# Editing a minibinder against the resolvase RusA

The target was the Holliday junction resolvase RusA, a prophage-encoded endonuclease from Bacillota.

Target sequence: MIRIEVPGVPPSLNQMRNTHHFQWNRLKKEWAQTIFLVAARNKPATPLDQAIVTLTYHFRDRRRRDPDNYSGKFILDPLVELGFLVDDSFDHIELRHRQGKVDSKNPRVVICIEEAG

Starting 78-residue minibinder: SEIERLRREIEELIEQARREARSPETKQEVADVLSFVEKILLGAREFEDEEVVIIALKMPVDMLQDLLAYIREENANQ

Computed backbone of the complex, before any changes:
């Protein structure tokens, strides 16, 4: 099992809708780079062909958040690009979204990747 | 070395971005990008593997090039 803690919570789809395309691309690259830096030591020798990927969101407060507003795109794309996963399609992963304990001092996402099969 | 080349290129791109940003919006974007680039540079110091460091340093170059393109586009729309 691979466990990665990434500081911050990625933007929701609603937040992305209101973001200039340059800033959107910047945020996407920032997330990819942050994941690379925190996860490089744990990269598997070969990308996982079948995996269960669990994303646990620790939000900074208790405001309403709808799970369908959090796609995981800013996390899954880098995981494929960096060689953790062969692909992030239904043929290759089961994606689980969870809400973790609120943490106003350290909002973050915990990524757990388990090889399946 | 490739690492020294990348660090020098990052410094040159930073100076170019600071010089060309004119509007408050582009100046704020420069500040935001530089804040993130600084974090990458500090984080890259923790790796011993040169190939990992090279990969880590290529992203700031790409981001700064994108930032410059954005600044230039905004300047042209004045």
């Amino acid at each position: 099992m691979i466990r990665i803690e990434v500081p911050g919570v990625p933007p929701s789809l609603n937040q992305m809708r209101n973001t200039h395309h340059f800033q959107w691309n910047r945020l996407k690259k920032e997330w990819a780079q942050t994941i690379f830096l925190v996860a490089a030591r744990n990269k598997p020798a070969t990308p996982l062909d079948q995996a269960i990927v669990t994303l646990t969101y620790h939000f900074r407060d208790r405001r309403r958040r709808d799970p369908d507003n959090y796609s995981g795109k800013f996390i899954l794309d880098p995981l494929v690009e960096l060689g953790f996963l062969v692909d992030d399609s239904f043929d290759h992963i089961e994606l689980r979204h969870r809400q973790g304990k609120v943490d106003s001092k350290n909002p973050r996402v915990v990524i757990c990747i388990e090889e399946a099969g | 070395s490739e690492i020294e080349r990348l660090r020098r290129e990052i410094e040159e791109l930073i100076e170019q971005a600071r010089r060309e940003a004119r509007s408050p919006e582009t100046k704020q974007e420069v500040a935001d990008v530089l804040s993130f680039v600084e974090k990458i540079l500090l984080g890259a110091r923790e790796f011993e593997d040169e190939e990992v460091v090279i990969i880590a340093l290529k992203m700031p170059v790409d981001m700064l090039q994108d930032l410059l393109a954005y600044i230039r586009e905004e300047n042209a729309n004045q």

The site was a helical surface of RusA, running from Phe22 through a polar stretch (Arg26, Lys29, Glu30, Gln33) to a hydrophobic patch (Phe36, Leu37, Ala40) beside Arg41. All structures and effects came from comparing computed models, not from measurements. Each mutant was made from, and judged against, the best design so far, called the parent sequence.

## 1. I40N and V52L

Together, I40N and V52L were expected to enhance affinity greatly, and both were kept. The starting binder could not be placed reliably on RusA. Now Asn40, in its helix 2, hydrogen-bonded to target Gln33 and touched Leu37, while Leu52, in helix 3, met target Phe36. Either the amide pairing or the hydrophobic contact may have settled the binder.

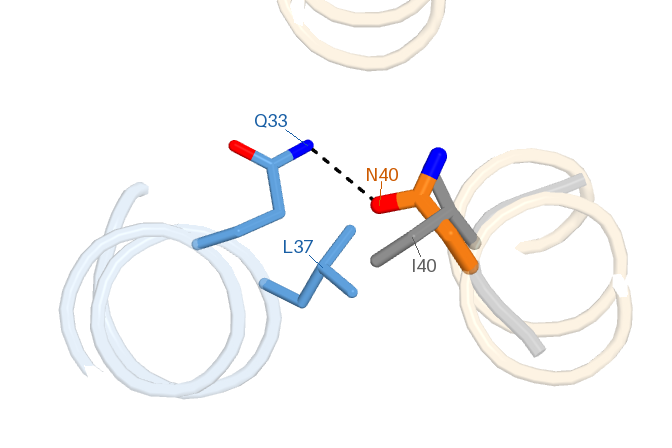
I40N beside target Gln33 and Leu37, with the old side chain gray, the new one orange and target residues blue. The close-ups each come from a single predicted structure, whose polar contacts are dashed; the text counts only contacts that most of the models share.

## 2. D32I

D32I gave a better predicted binder and was carried forward. In helix 2, Asp32 had formed a salt bridge with target Arg26, whereas isoleucine rested against that residue. Arginine has a hydrocarbon stem, and covering it may have been worth more than the charge pair.

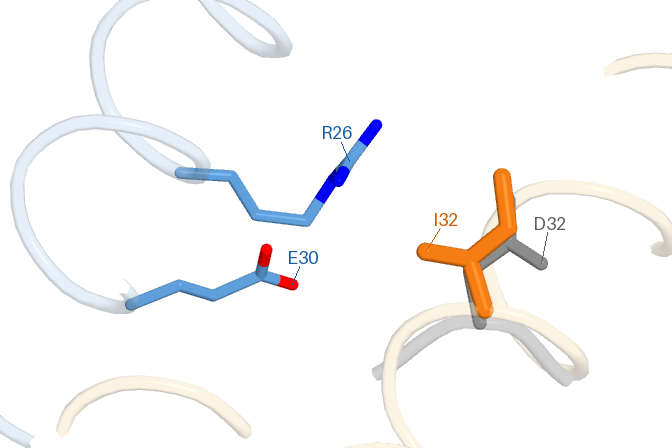
D32I with target Arg26 and Glu30.

## 3. N40V, A56F and M59T

Combining N40V, A56F and M59T sharply reduced predicted affinity, so the parent sequence stayed. Binder Phe56 reached target Phe36 and Leu37, and Thr59 added a hydrogen bond to target Gln33. However, binder position 40 lost target Leu37, and binder Glu29 lost target Gln23. New contacts did not guarantee a better fit.

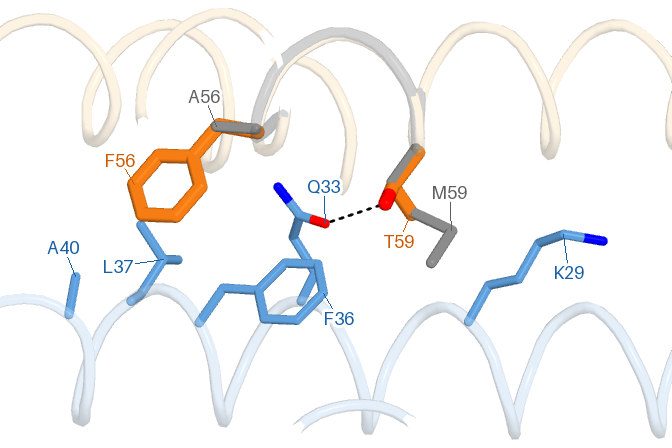
A56F and M59T near target Lys29, Gln33, Phe36 and Leu37, with the old binder laid onto the new pose.

## 4. L42A and I55T

The pair L42A and I55T was expected to enhance affinity and joined the parent sequence. Binder position 42, in helix 2, had no consistent target contact before or after. Thr55, in helix 3, lay against target Phe36 as isoleucine had. The contacts did not explain the gain.

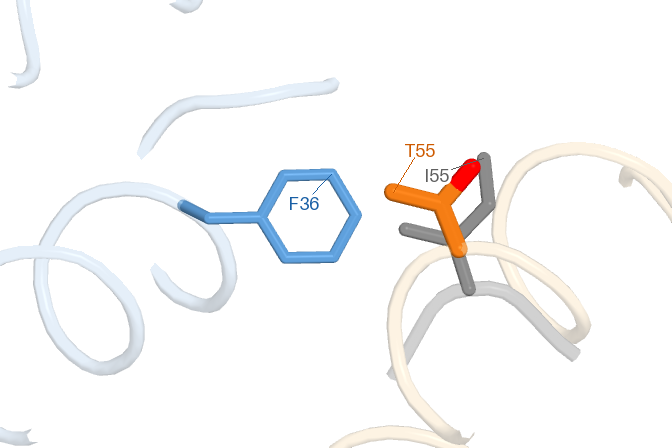
I55T beside target Phe36.

## 5. E29N

E29N left predicted affinity about the same and was not adopted. This helix 2 position stayed against target Phe22 but exchanged a salt bridge with Arg26 for a hydrogen bond to Gln23, apparently an even trade.

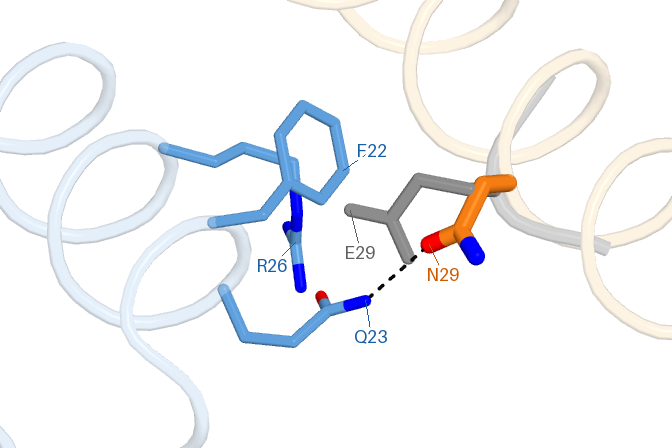
E29N among target Phe22, Gln23 and Arg26.

## 6. I32Y, V33W and A56V

With I32Y, V33W and A56V, the mutant was a far poorer predicted binder and was dropped. Binder Tyr32 hydrogen-bonded to target Glu30, and Trp33 lay across target Arg26 and Lys29. Binder Val56 met target Phe36 but lacked alanine's backbone hydrogen bond to Gln33, and binder Asn40 and Phe47 also lost contacts. Adjacent bulky rings may have disturbed the fit farther along.

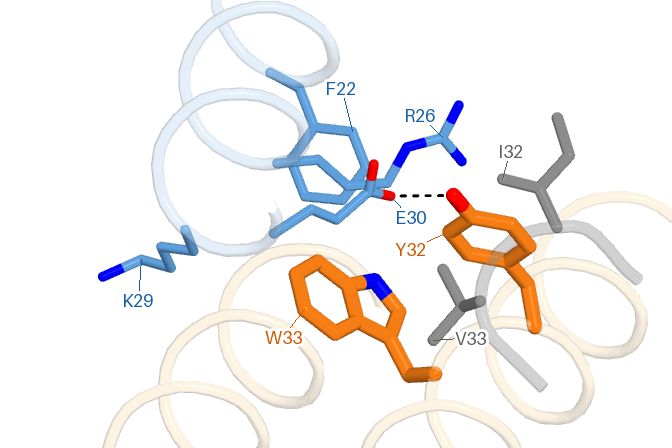
I32Y and V33W facing target Phe22, Arg26, Lys29 and Glu30.

## 7. E46D, T55M and M59L

E46D, T55M and M59L were expected to reduce affinity greatly and were discarded. Loop residue 46 kept its backbone hydrogen bond to target Arg41, and binder positions 55 and 59 kept their partners. Only the contact of binder Leu67 with target Phe22 vanished, leaving so large a drop mostly unexplained.

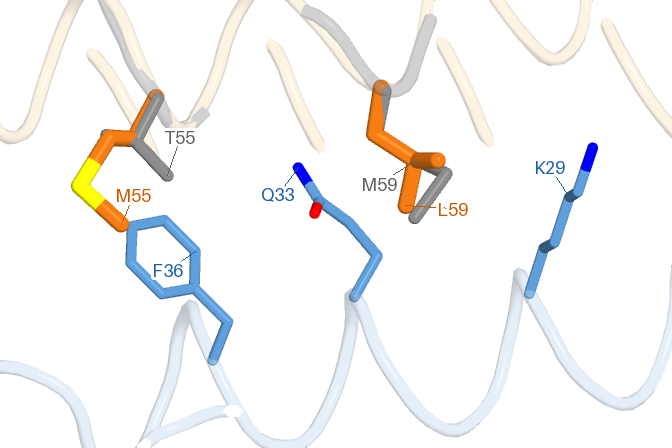
M59L and T55M with target Lys29, Gln33 and Phe36.

## 8. D62A

Predicted affinity barely moved with D62A, and the parent sequence stood. In helix 3, Asp62 had formed a salt bridge with target Lys29, which alanine only grazed. Binder Asp66 also paired with that lysine, perhaps making the bridge dispensable.

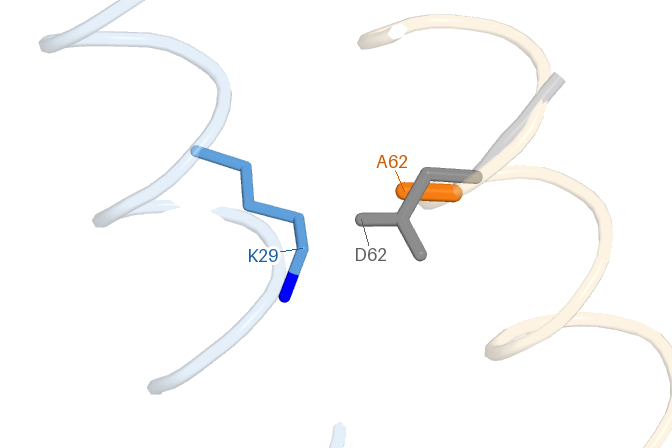
D62A beside target Lys29.

## 9. N40D and D66E

N40D with D66E made a poorer predicted binder, which was set aside. Binder Asp40 hydrogen-bonded to target Gln33 but lost Leu37, while the longer Glu66 preserved the salt bridge to target Lys29. Binder Ala56 lost its backbone bond to target Gln33, and Met59 traded target Lys29 for Phe36. Even these similar replacements seemed to rearrange their neighbors.

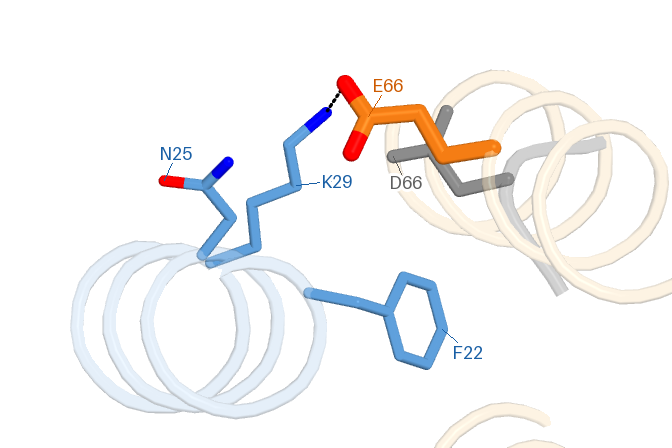
D66E near target Phe22, Asn25 and Lys29.

## 10. P60V

P60V was expected to enhance affinity and was retained. Like proline, valine only brushed target Gln33, but that glutamine now hydrogen-bonded with binder Asn40, and its backbone bond moved from binder Ala56 to Met59. Proline interrupts a helix's hydrogen bonding, so its removal plausibly let helix 3 sit better.

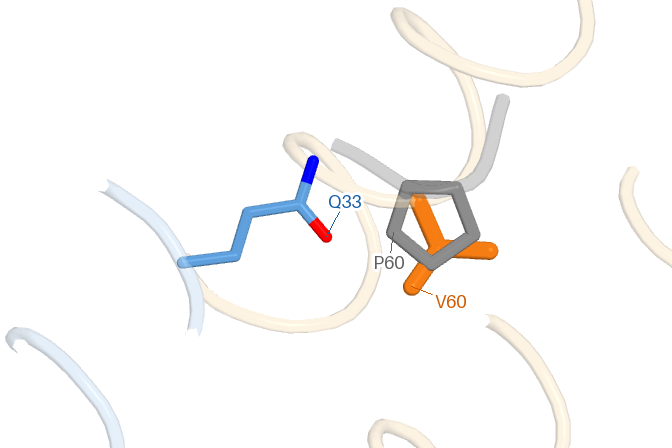
P60V beside target Gln33.

## 11. D49E

The D49E mutant was neither a better nor a poorer predicted binder and was not kept. In the binder's loop, Asp49 had lacked a lasting partner, while the longer glutamate reached target Arg41. That salt bridge added little, possibly because water competes for surface charges.

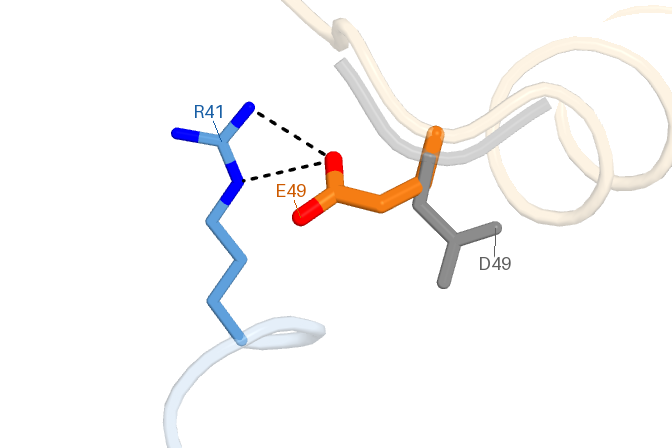
D49E beside target Arg41.

## 12. I32V, V60M and M63R

After I32V, V60M and M63R, predicted affinity fell steeply, and the edits were rejected. No dependable arrangement of the complex remained. Binder Met63 had lain against target Lys29 and Glu30, so arginine may have brought positive charge too near the lysine, although the other edits could also have contributed.

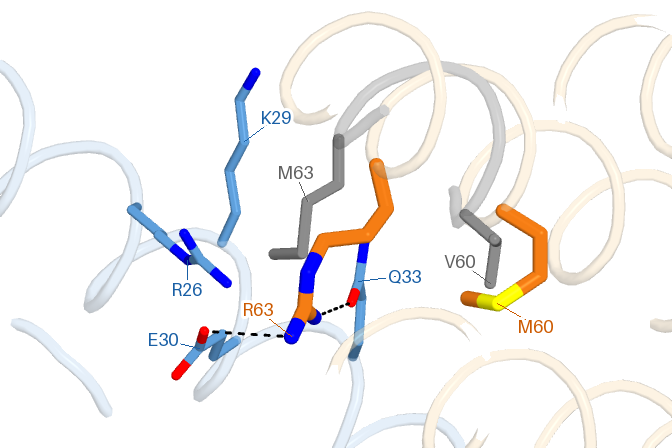
M63R and V60M with target Arg26, Lys29, Glu30 and Gln33.

## 13. I32Q, A44W and D49E

I32Q, A44W and D49E produced a better predicted binder, which became the parent sequence. Binder Gln32 hydrogen-bonded to target Arg26, where isoleucine had simply rested. In helix 2, Ala44 had hardly reached target Leu37, but tryptophan covered both it and Phe36. Binder Glu49 again paired with target Arg41, while binder Asn40 and Phe47 lost contacts. Since D49E alone had been neutral, the gain probably involved Trp44, Gln32 or both.

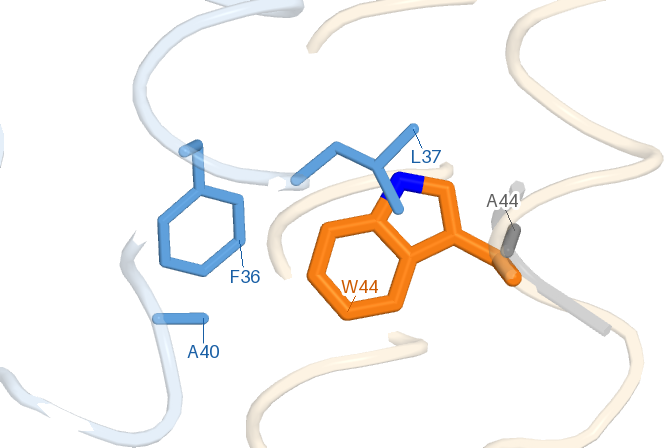
A44W with target Phe36, Leu37 and Ala40.

## 14. Q28R and F36N

A large reduction in affinity was expected from Q28R and F36N, and neither was kept. Binder position 28 had no regular target contact either way. The binder's own Phe36, in helix 2, had spanned target Glu30 and Gln33, whereas asparagine reached only Glu30. Losing the broad ring was the likelier cause, though it was not tested alone.

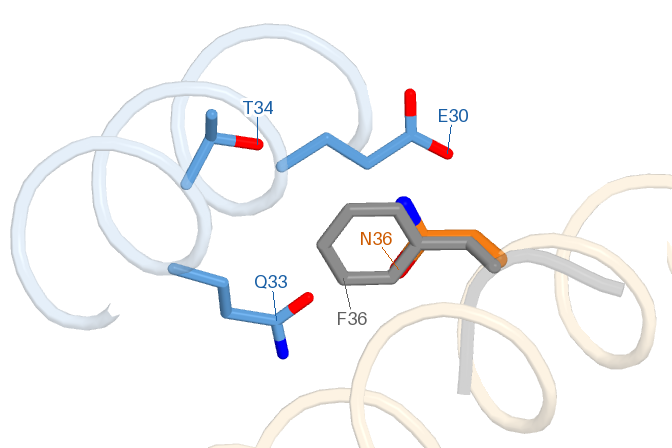
Binder edit F36N near target Glu30, Gln33 and Thr34.

## 15. W44A, E49D and L52V

Restoring starting residues through W44A, E49D and L52V yielded a poorer predicted binder, so the parent sequence remained. Binder Ala44 gave up tryptophan's cover of target Phe36 and Leu37, and Asp49 lost target Arg41, while Val52 still touched target Phe36 and Ala40. This fitted a useful role for Trp44 without isolating it.

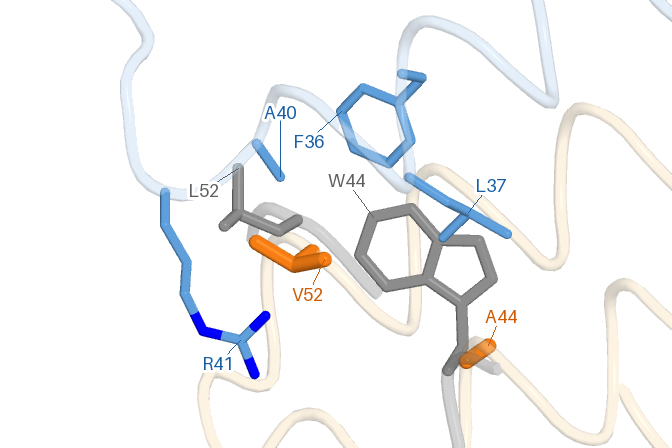
L52V and W44A with target Phe36, Leu37, Ala40 and Arg41.

## 16. V33K and E46P

V33K plus E46P was expected to reduce affinity markedly and was abandoned. Binder Val33 had leaned on target Arg26, but lysine merely skimmed Glu30, and Pro46 lost a faint contact with target Arg41. The binder shifted, separating its Glu29 from target Phe22 and Arg26. Repulsion between lysine and arginine, or a stiffened loop, could have been responsible.

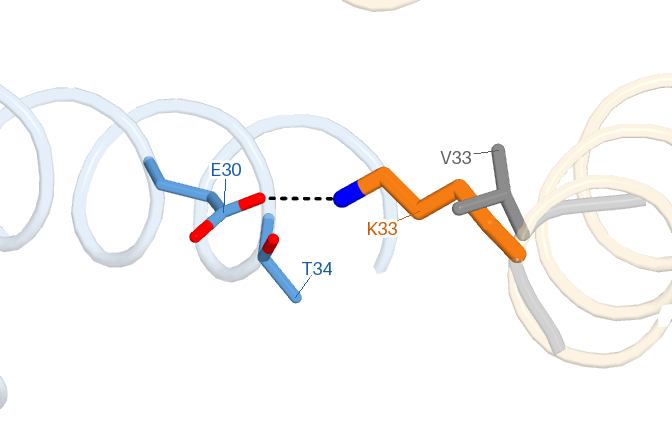
V33K near target Glu30 and Thr34, with the old binder laid onto the new pose.

## 17. E29A and D62M

The mutant carrying E29A and D62M was a much poorer predicted binder and was not adopted. Its position on RusA became uncertain. The replaced acids had paired with target Arg26 and Lys29, yet each bridge had been expendable alone (mutants 5 and 8). Losing both, weakening the contact with target Phe22 or adding methionine's bulk might explain the difference.

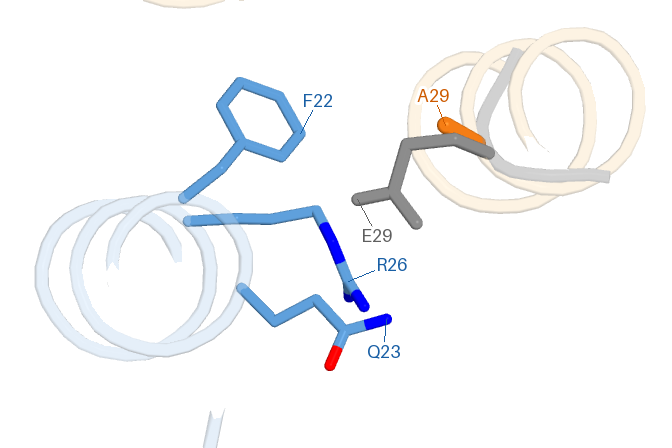
E29A near target Phe22, Gln23 and Arg26, with the mutant laid onto the earlier design's pose.

## The best design and what RusA wanted

Mutant 13 was the best overall, a far better predicted binder than the start, with a confidently modelled interface. It carried D32Q, I40N, L42A, A44W, D49E, V52L, I55T and P60V.

Final sequence: SEIERLRREIEELIEQARREARSPETKQEVAQVLSFVEKNLAGWREFEEEELVITALKMVVDMLQDLLAYIREENANQ

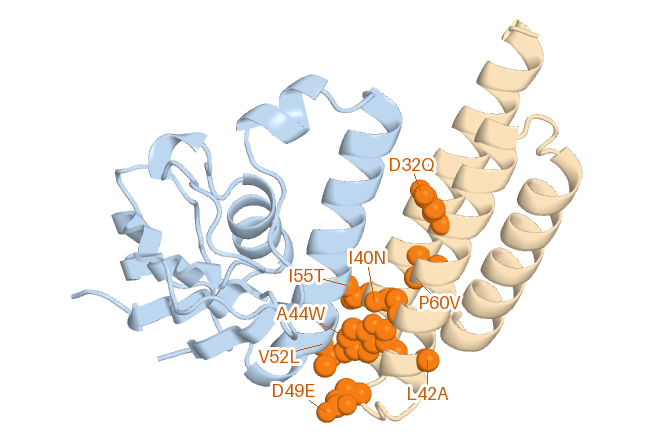
The final complex, with the target pale blue, the binder pale orange and side chains that differ from the start as orange spheres.

The predictions favored covering the target's Phe36, Leu37 and Ala40 with large hydrophobic side chains (binder Trp44, Phe47 and Leu52), alongside the smaller Thr55 and Ala56. In the middle, they favored an aromatic ring at binder position 36 and methionines at 59 and 63, lying along the target from Lys29 to Gln33. Binder Leu67 and Tyr70 covered target Phe22.

Around the target's positive charges, the models favored acidic or polar partners: binder Glu29 and Gln32 for target Arg26, supported by nonpolar Val33, and binder Asp62 and Asp66 for target Lys29. Individual salt bridges counted for little.

The predictions favored valine over proline at binder position 60. On the weaker evidence of combined edits, they also favored avoiding positive charge at 33 or 63, paired large rings at 32 and 33, loss of the ring at 36, and removal of the acids at 29 and 62 together.